User: How can an antibody meet a surface where hydrophobic patches and exposed backbone lie among charges of both signs? My target is a DUF4174 domain-containing protein from Flavobacteriia.

Target sequence: MRLLFFIVLVCNQVLFGQTMENHLWKNRVLLIFTEDKNSADYQQQISLLEKENNELKDRKLVVYSFTKTDFLFNFESTWRNSSELFTKFNPKKANFKIWLIGLDGGIKLAQTTNLSTEKLFAIIDGMPMRKREMSTKNN

Starting Fv: VH: QVQLVQSGAEVKKPGASVKVSCKAFGYSFTAVSIHWVRQAPGQGLEWVGWILPASGETNYAQKFQGRVTMTRDTSISTAYMELSRLRSDDTAVYYCARYVESPDKLWIWGQGTMVTVSS VL: DIQMTQSPSSVSASVGDRVTIACRASESVYKFLNWYQQRPGKAPQLLIYAASRLMSGVPSRFSGSGSGTDFTLTINSLQPEDFATYYCQQGFGISVTFGGGTKLEIK

A model of the two together, with the target as the first chain:
Amino acid sequence: MRLLFFIVLVCNQVLFGQTMENHLWKNRVLLIFTEDKNSADYQQQISLLEKENNELKDRKLVVYSFTKTDFLFNFESTWRNSSELFTKFNPKKANFKIWLIGLDGGIKLAQTTNLSTEKLFAIIDGMPMRKREMSTKNN
Amino acid sequence: QVQLVQSGAEVKKPGASVKVSCKAFGYSFTAVSIHWVRQAPGQGLEWVGWILPASGETNYAQKFQGRVTMTRDTSISTAYMELSRLRSDDTAVYYCARYVESPDKLWIWGQGTMVTVSS
Amino acid sequence: DIQMTQSPSSVSASVGDRVTIACRASESVYKFLNWYQQRPGKAPQLLIYAASRLMSGVPSRFSGSGSGTDFTLTINSLQPEDFATYYCQQGFGISVTFGGGTKLEIK
Repeated sequence: MRLLFFIVLVCNQVLFGQTMENHLWKNRVLLIFTEDKNSADYQQQISLLEKENNELKDRKLVVYSFTKTDFLFNFESTWRNSSELFTKFNPKKANFKIWLIGLDGGIKLAQTTNLSTEKLFAIIDGMPMRKREMSTKNN
Repeated sequence: QVQLVQSGAEVKKPGASVKVSCKAFGYSFTAVSIHWVRQAPGQGLEWVGWILPASGETNYAQKFQGRVTMTRDTSISTAYMELSRLRSDDTAVYYCARYVESPDKLWIWGQGTMVTVSS
Repeated sequence: DIQMTQSPSSVSASVGDRVTIACRASESVYKFLNWYQQRPGKAPQLLIYAASRLMSGVPSRFSGSGSGTDFTLTINSLQPEDFATYYCQQGFGISVTFGGGTKLEIK
């Protein structure tokens, strides 16, 4: 019983870290941290992004939302147990925090206010690999 | 054409402050983070922190908390790093750098700024 | 901050030798680890990213391996141009940490 419980806890925390590895050079990642799923800032941010879902997919962008205890992938309905990323990406414990992670795993943007899709797309479309993607697509 | 150009060498006395500038060319300055890294003569690389130019948000290495301040002026695409209460072991070359999302080159580095602290 | 311990601090080797450099993190950085080469008086240049992926133009005699906390850089068949200092660097989360460096001297 103790061994099974230990394995479940370790697997949940390690699984999300390994999920971030799987995005390297495959997806750009938008991380959204909120103290409250029902906050106006969080709900407004999700509404802005969901309206543009096809444009997010075109840019290989995936979205993760985090609270202290759970996370959500893209716009799914079911929240899952959280990982240690909340602590690592919100050490100043902001009520609302966004990070944009490039294909290289590097931080490209962070802010504590809503991110418009216009600004998000302008940043991504200025990236060298995105320009290559757009050139190939137009062929 | 992405380029980071830093201010020139500085000589300071212990207890003084120094402010190094880093001017960005060839990209949207507010789009990505600027990192600061230093290297003392004959020693290794040491990350000082980053600033996000759009918001002014910063993150500092624990060693520099309370002594370093990073700022920016978005109207001239320039980031700044100020280090206060200088001592002789702060003598180093200070680099600004940023990520470039390309498998050919991840970082663009400035040319470095030598800061010498001597009595 | 995540601690990065790099060993050895220096190594002297001959052209044609195989050199292995180790880097250990105080906690898991998954595969978010890079290797840099720095020549005297120059800024560091990225060699390997994501623990094992070579940058474009880097000779195949360089290789990286590892995940989690333990990582290695291997240089097979050393060449005269490989004289430099090598650094590992973690970039997991919002902070960055470099290893202490390994100075490679070619006889």

Expert: It has to cover the nonpolar patches while giving partners to the polar groups it buries. All structures and outcomes here are predictions, so experiments could show different effects. Numbering is sequential along each chain, with H: and L: marking the antibody's heavy and light chains and target residues unprefixed. Each round is compared with the reference, the best design so far.

User: H:E57 in CDR-H2 forms a salt bridge with K97. What does H:E57W do?

Expert: It is predicted to weaken binding. Tryptophan lies against K97, A110, Q111 and T112 and hydrogen-bonds to the A110 backbone. New polar contacts appear elsewhere, but the gains apparently cannot repay the lost salt bridge and lost packing against W99.

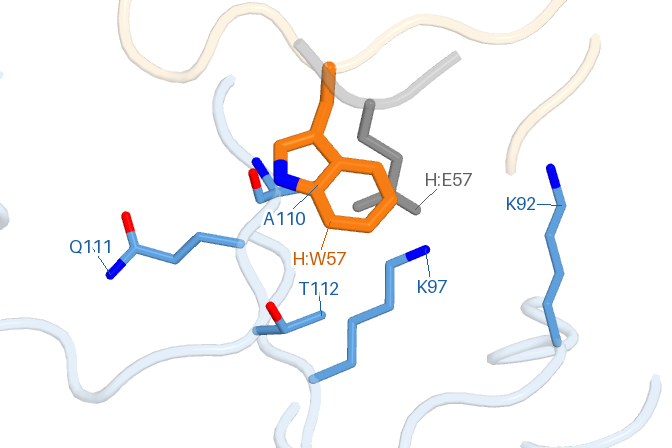
H:E57W near K97, A110, Q111 and T112, with the old side chain gray, the new one orange and target residues blue. These views use one predicted model apiece and draw its polar contacts as dashes; only those that persist from model to model count as bonds in the text.

User: H:E101 in CDR-H3 pairs with R28, hydrogen-bonds to the L103 backbone and touches D104, M127 and M129. What about H:E101R?

Expert: The predicted effect is strongly negative. The variant cannot be placed reliably, so its contacts are unknown. Charge reversal plausibly turns attraction to R28 into repulsion.

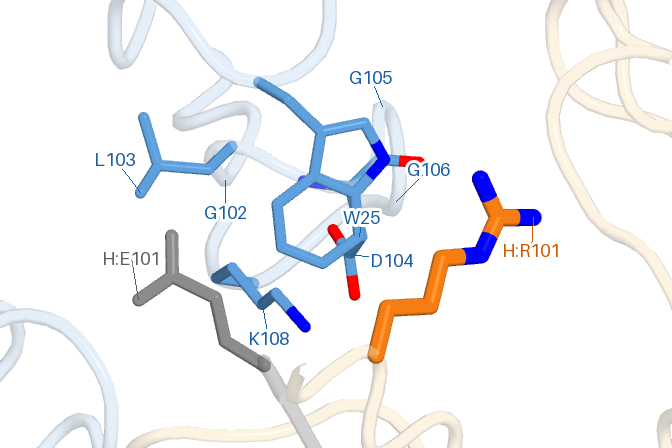
H:E101R overlaid on the reference pose, near W25, L103 and D104.

User: In that loop, H:Y99 rests on G106 and H:V100 grazes D104. How do H:Y99R and H:V100N fare together?

Expert: They are predicted to strengthen binding, and both enter the reference. Arginine makes a salt bridge with D104 and hydrogen-bonds to that residue's backbone, while its own backbone bonds to K108. Asparagine makes only glancing contacts, and H:E101 gains a backbone hydrogen bond with M129. Pairing with D104 may explain the gain, but neither change is tested alone.

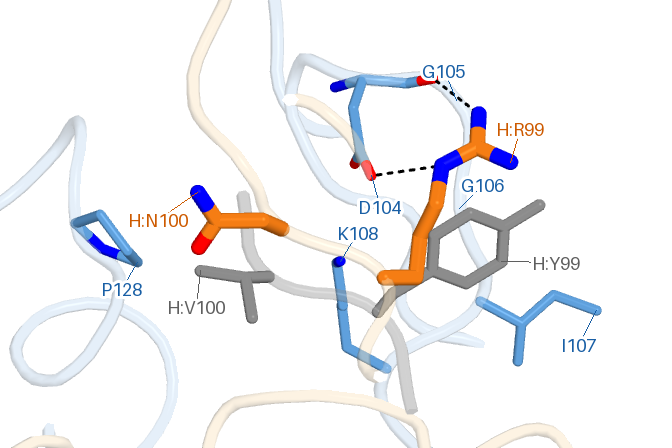
H:Y99R and H:V100N near D104, G106, K108 and P128.

User: H:E101 still holds R28 and L103, but sits close to the like-charged D104. What happens with H:E101T?

Expert: This is predicted to be severely damaging. Threonine keeps only packing against M129. Any relief from repulsion seems small beside losing the salt bridge and hydrogen bonds.

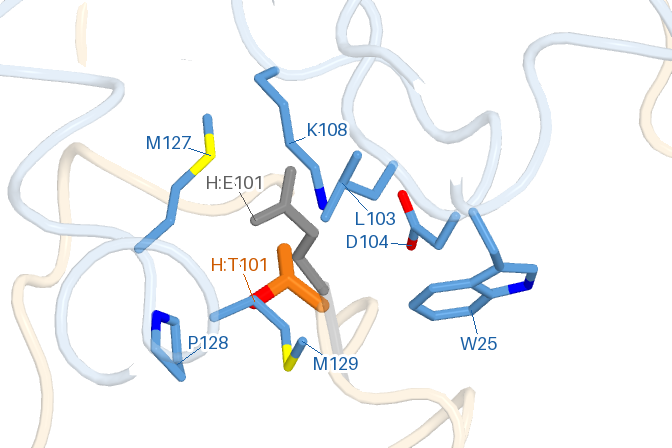
H:E101T near L103, D104, M127 and M129.

User: L:A50 in CDR-L2 hardly reaches E21 and L24. And L:A50K?

Expert: It is predicted to be tolerated, with no clear gain, so the reference stays. Lysine bonds to the E21 backbone and touches L24, while L:I94 loses P91. These shifts may cancel.

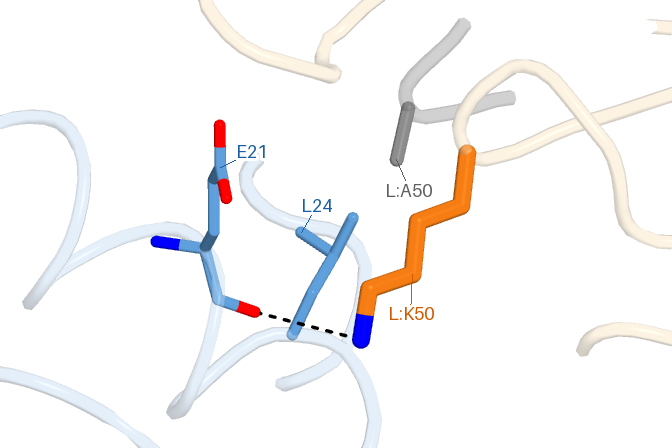
L:A50K beside E21 and L24.

User: H:S33 in CDR-H1 hydrogen-bonds to the I107 backbone. What follows from H:S33K?

Expert: Binding is predicted to weaken sharply. Lysine only brushes I107, and the serine's bond disappears, along with the H:E101 bond to M129 and the H:L106 contact with W25. A long, charged side chain probably fits poorly here.

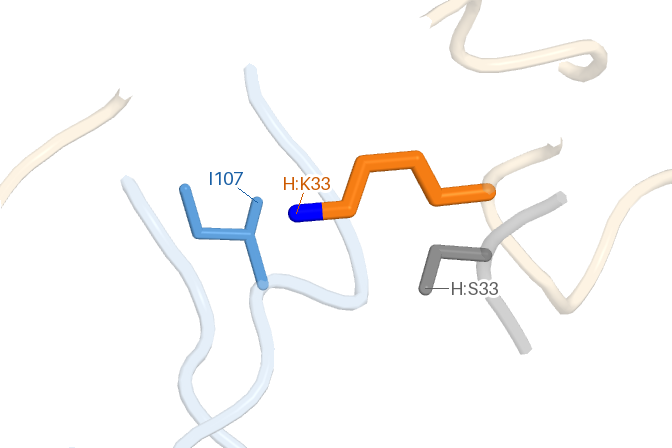
H:S33K beside I107.

User: H:E57 pairs with K97 and touches A110. How does H:E57D compare?

Expert: The predicted effect is negative. Aspartate keeps both interactions, so the contacts do not explain it. Its shorter reach might give poorer geometry.

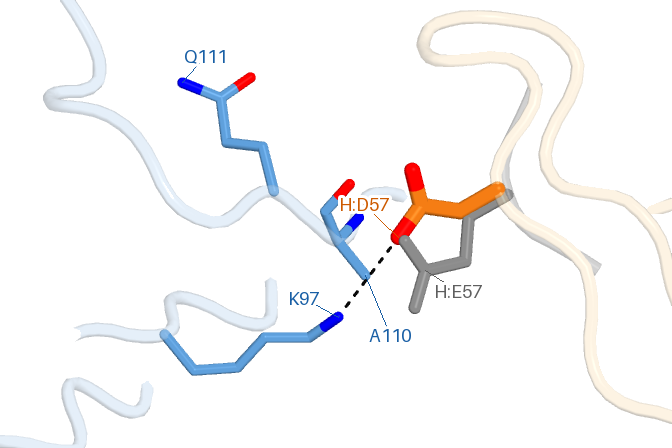
H:E57D near K97, A110 and Q111.

User: H:T30 in CDR-H1 skims I123, on a target helix. What does H:T30I bring?

Expert: It is predicted to be advantageous and joins the reference. Isoleucine has only marginal contact with K108 and I123 in this model. It may suit the nonpolar I123 better, though the contacts offer little evidence.

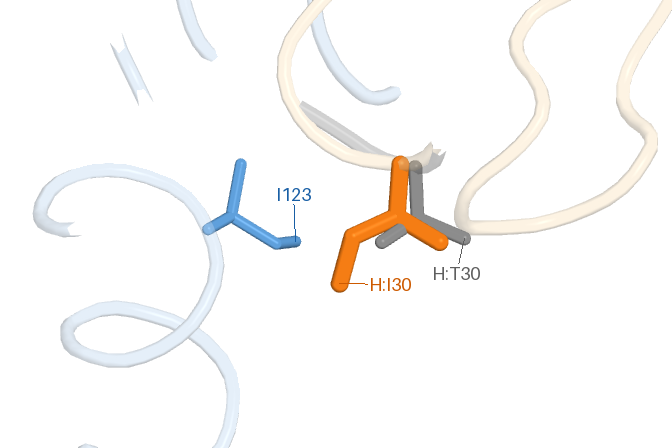
H:T30I beside I123.

User: Nearby, H:V32 makes faint contact with K108. What about H:V32A?

Expert: The predicted effect is positive, and the change is carried forward. Alanine's contact with K108 is also faint, leaving no direct explanation. A smaller side chain might let the loop settle more comfortably.

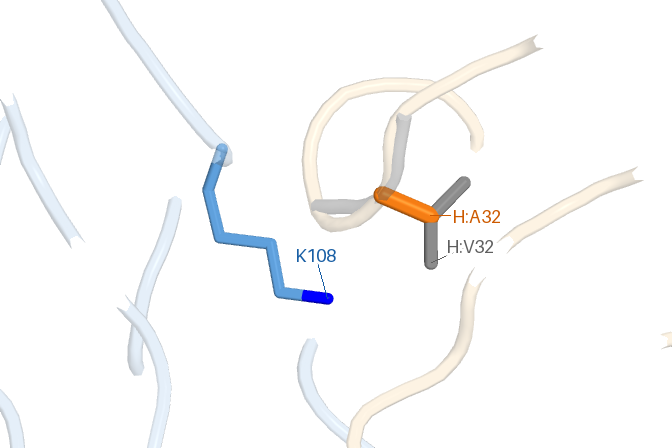
H:V32A beside K108.

User: In this reference, H:S33 only grazes I107. How does H:S33R fare?

Expert: It is predicted to be highly damaging. Arginine packs against I107, but H:S28 and H:A31 lose G126, and H:I30 loses the packing it now has with I123. As with lysine, bulk or charge seems to dislodge other contacts.

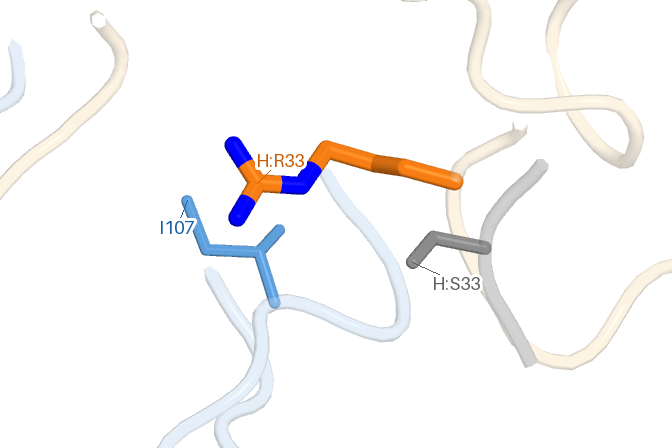
H:S33R beside I107.

User: L:F92 in CDR-L3 leans on K88. What does L:F92Y do?

Expert: The predicted effect is neutral, and phenylalanine stays. Tyrosine retains K88, reaches G17 and hydrogen-bonds to E84, perhaps offset by H:L106 losing W25.

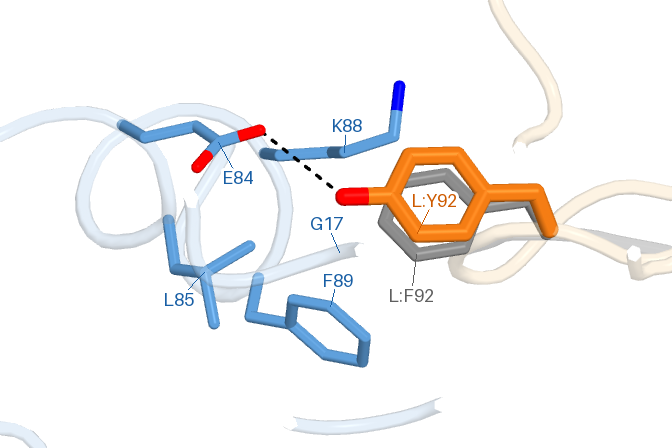
L:F92Y near G17, E84 and K88.

User: H:I30 sits against I123, while L:K31 in CDR-L1 touches E21 and bonds to it through its own backbone. What about H:I30W with L:K31Y?

Expert: Together they are predicted to weaken binding. Tryptophan still meets I123 and tyrosine meets E21, but the hydrogen bond goes, and L:F32 loses E21 and L24. New contacts from L:Y30 and L:R53 apparently fall short of compensating. Neither change can be blamed alone.

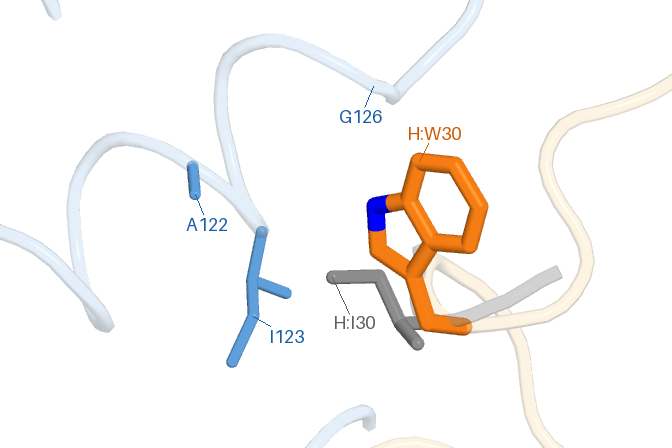
H:I30W near A122, I123 and G126.

User: H:L52 in CDR-H2 lies along I107, K108, L109 and A110. What comes of H:L52Y?

Expert: A large negative effect is predicted. Tyrosine keeps those neighbors and adds W99, but H:W50 loses W99 and the light chain loses contacts with E21. Despite gains elsewhere, the larger ring may shift how the antibody sits.

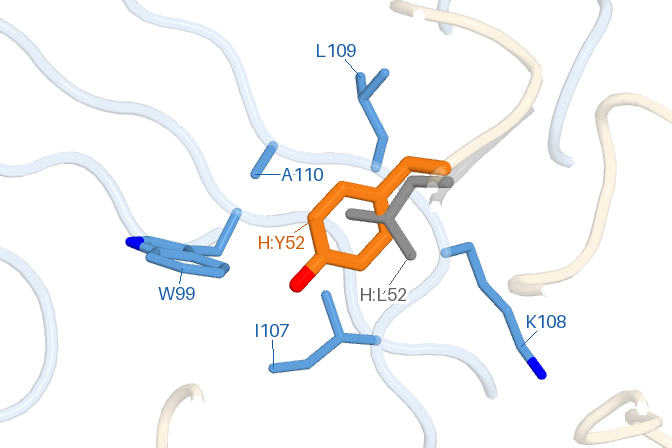
H:L52Y near W99 and I107 through A110.

User: H:A54, in the same loop, touches I123. And H:A54E?

Expert: It is predicted to be damaging. Glutamate keeps I123, reaches L109 and forms a salt bridge with K119, but H:I30 loses I123 and L:Y49 loses a hydrogen bond to W25. Placing a charge among nonpolar residues may cost more than the bridge returns.

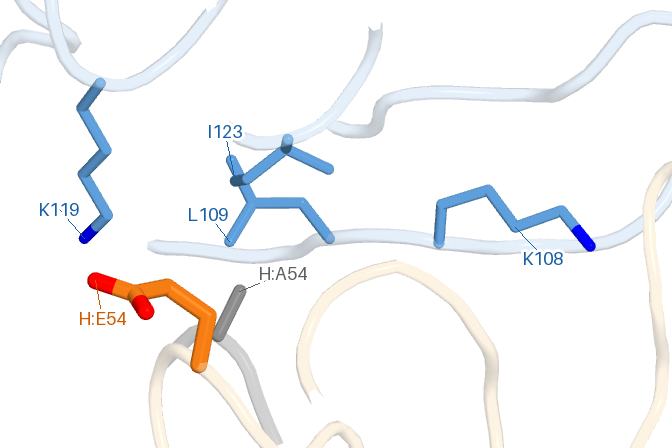
H:A54E near L109, K119 and I123.

User: H:L52 covers I107 through A110, and the framework residue L:Y49 both packs against and hydrogen-bonds to W25. How do H:L52Q and L:Y49I fare?

Expert: The pair is predicted to weaken binding greatly. Glutamine bonds to the L109 backbone but gives up A110, while isoleucine scarcely reaches W25. Either loss could matter, and their shares cannot be separated.

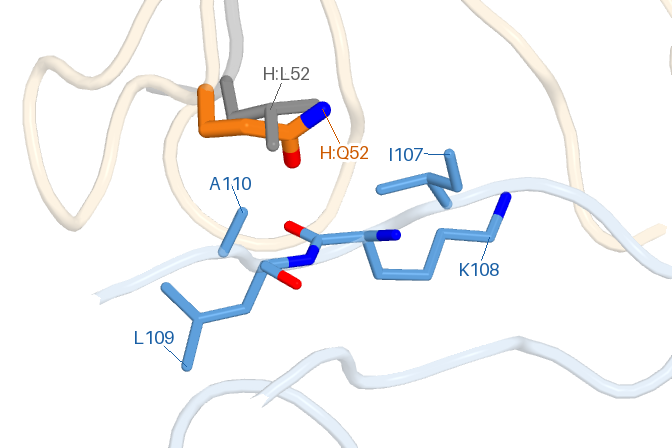
H:L52Q near I107, K108, L109 and A110.

User: Which design ranks highest overall?

Expert: The reference carrying H:T30I, H:V32A, H:Y99R and H:V100N, whose combined predicted effect is strongly positive against the start. Its interface is modelled with confidence.

Final Fv: VH: QVQLVQSGAEVKKPGASVKVSCKAFGYSFIAASIHWVRQAPGQGLEWVGWILPASGETNYAQKFQGRVTMTRDTSISTAYMELSRLRSDDTAVYYCARRNESPDKLWIWGQGTMVTVSS VL: DIQMTQSPSSVSASVGDRVTIACRASESVYKFLNWYQQRPGKAPQLLIYAASRLMSGVPSRFSGSGSGTDFTLTINSLQPEDFATYYCQQGFGISVTFGGGTKLEIK

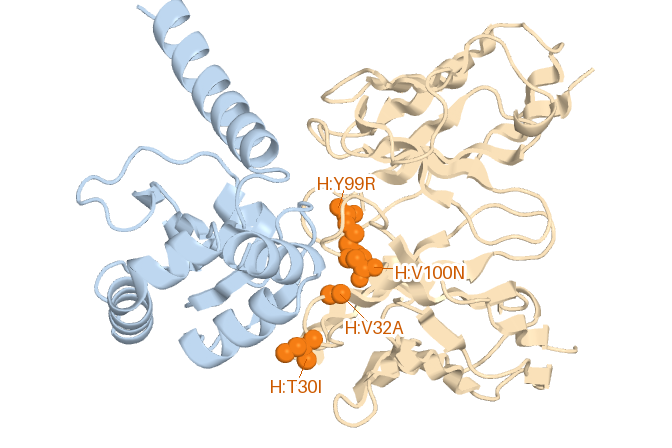
The final complex, with the target pale blue, the binder pale orange and side chains that differ from the start as orange spheres.

User: What does this target want from a binder?

Expert: The predictions favor glutamate at H:101 for R28 and the L103 backbone, glutamate at H:57 for K97, and H:R99 facing D104, accompanied by H:N100. In CDR-H1 they favor nonpolar H:I30 beside I123, with small residues at H:32 and H:33. In CDR-H2 they prefer aliphatic H:L52 and compact H:A54. The light chain supplies aromatic contacts, including L:Y49 on W25 and L:F32 on M20, E21 and L24, while L:50 accepts lysine and L:92 accepts tyrosine.

They disfavor removing or reversing the H:101 charge, shortening H:57, putting long cations at H:33 and adding bulk at H:52. An extra local contact often brings no predicted benefit when established contacts are lost elsewhere.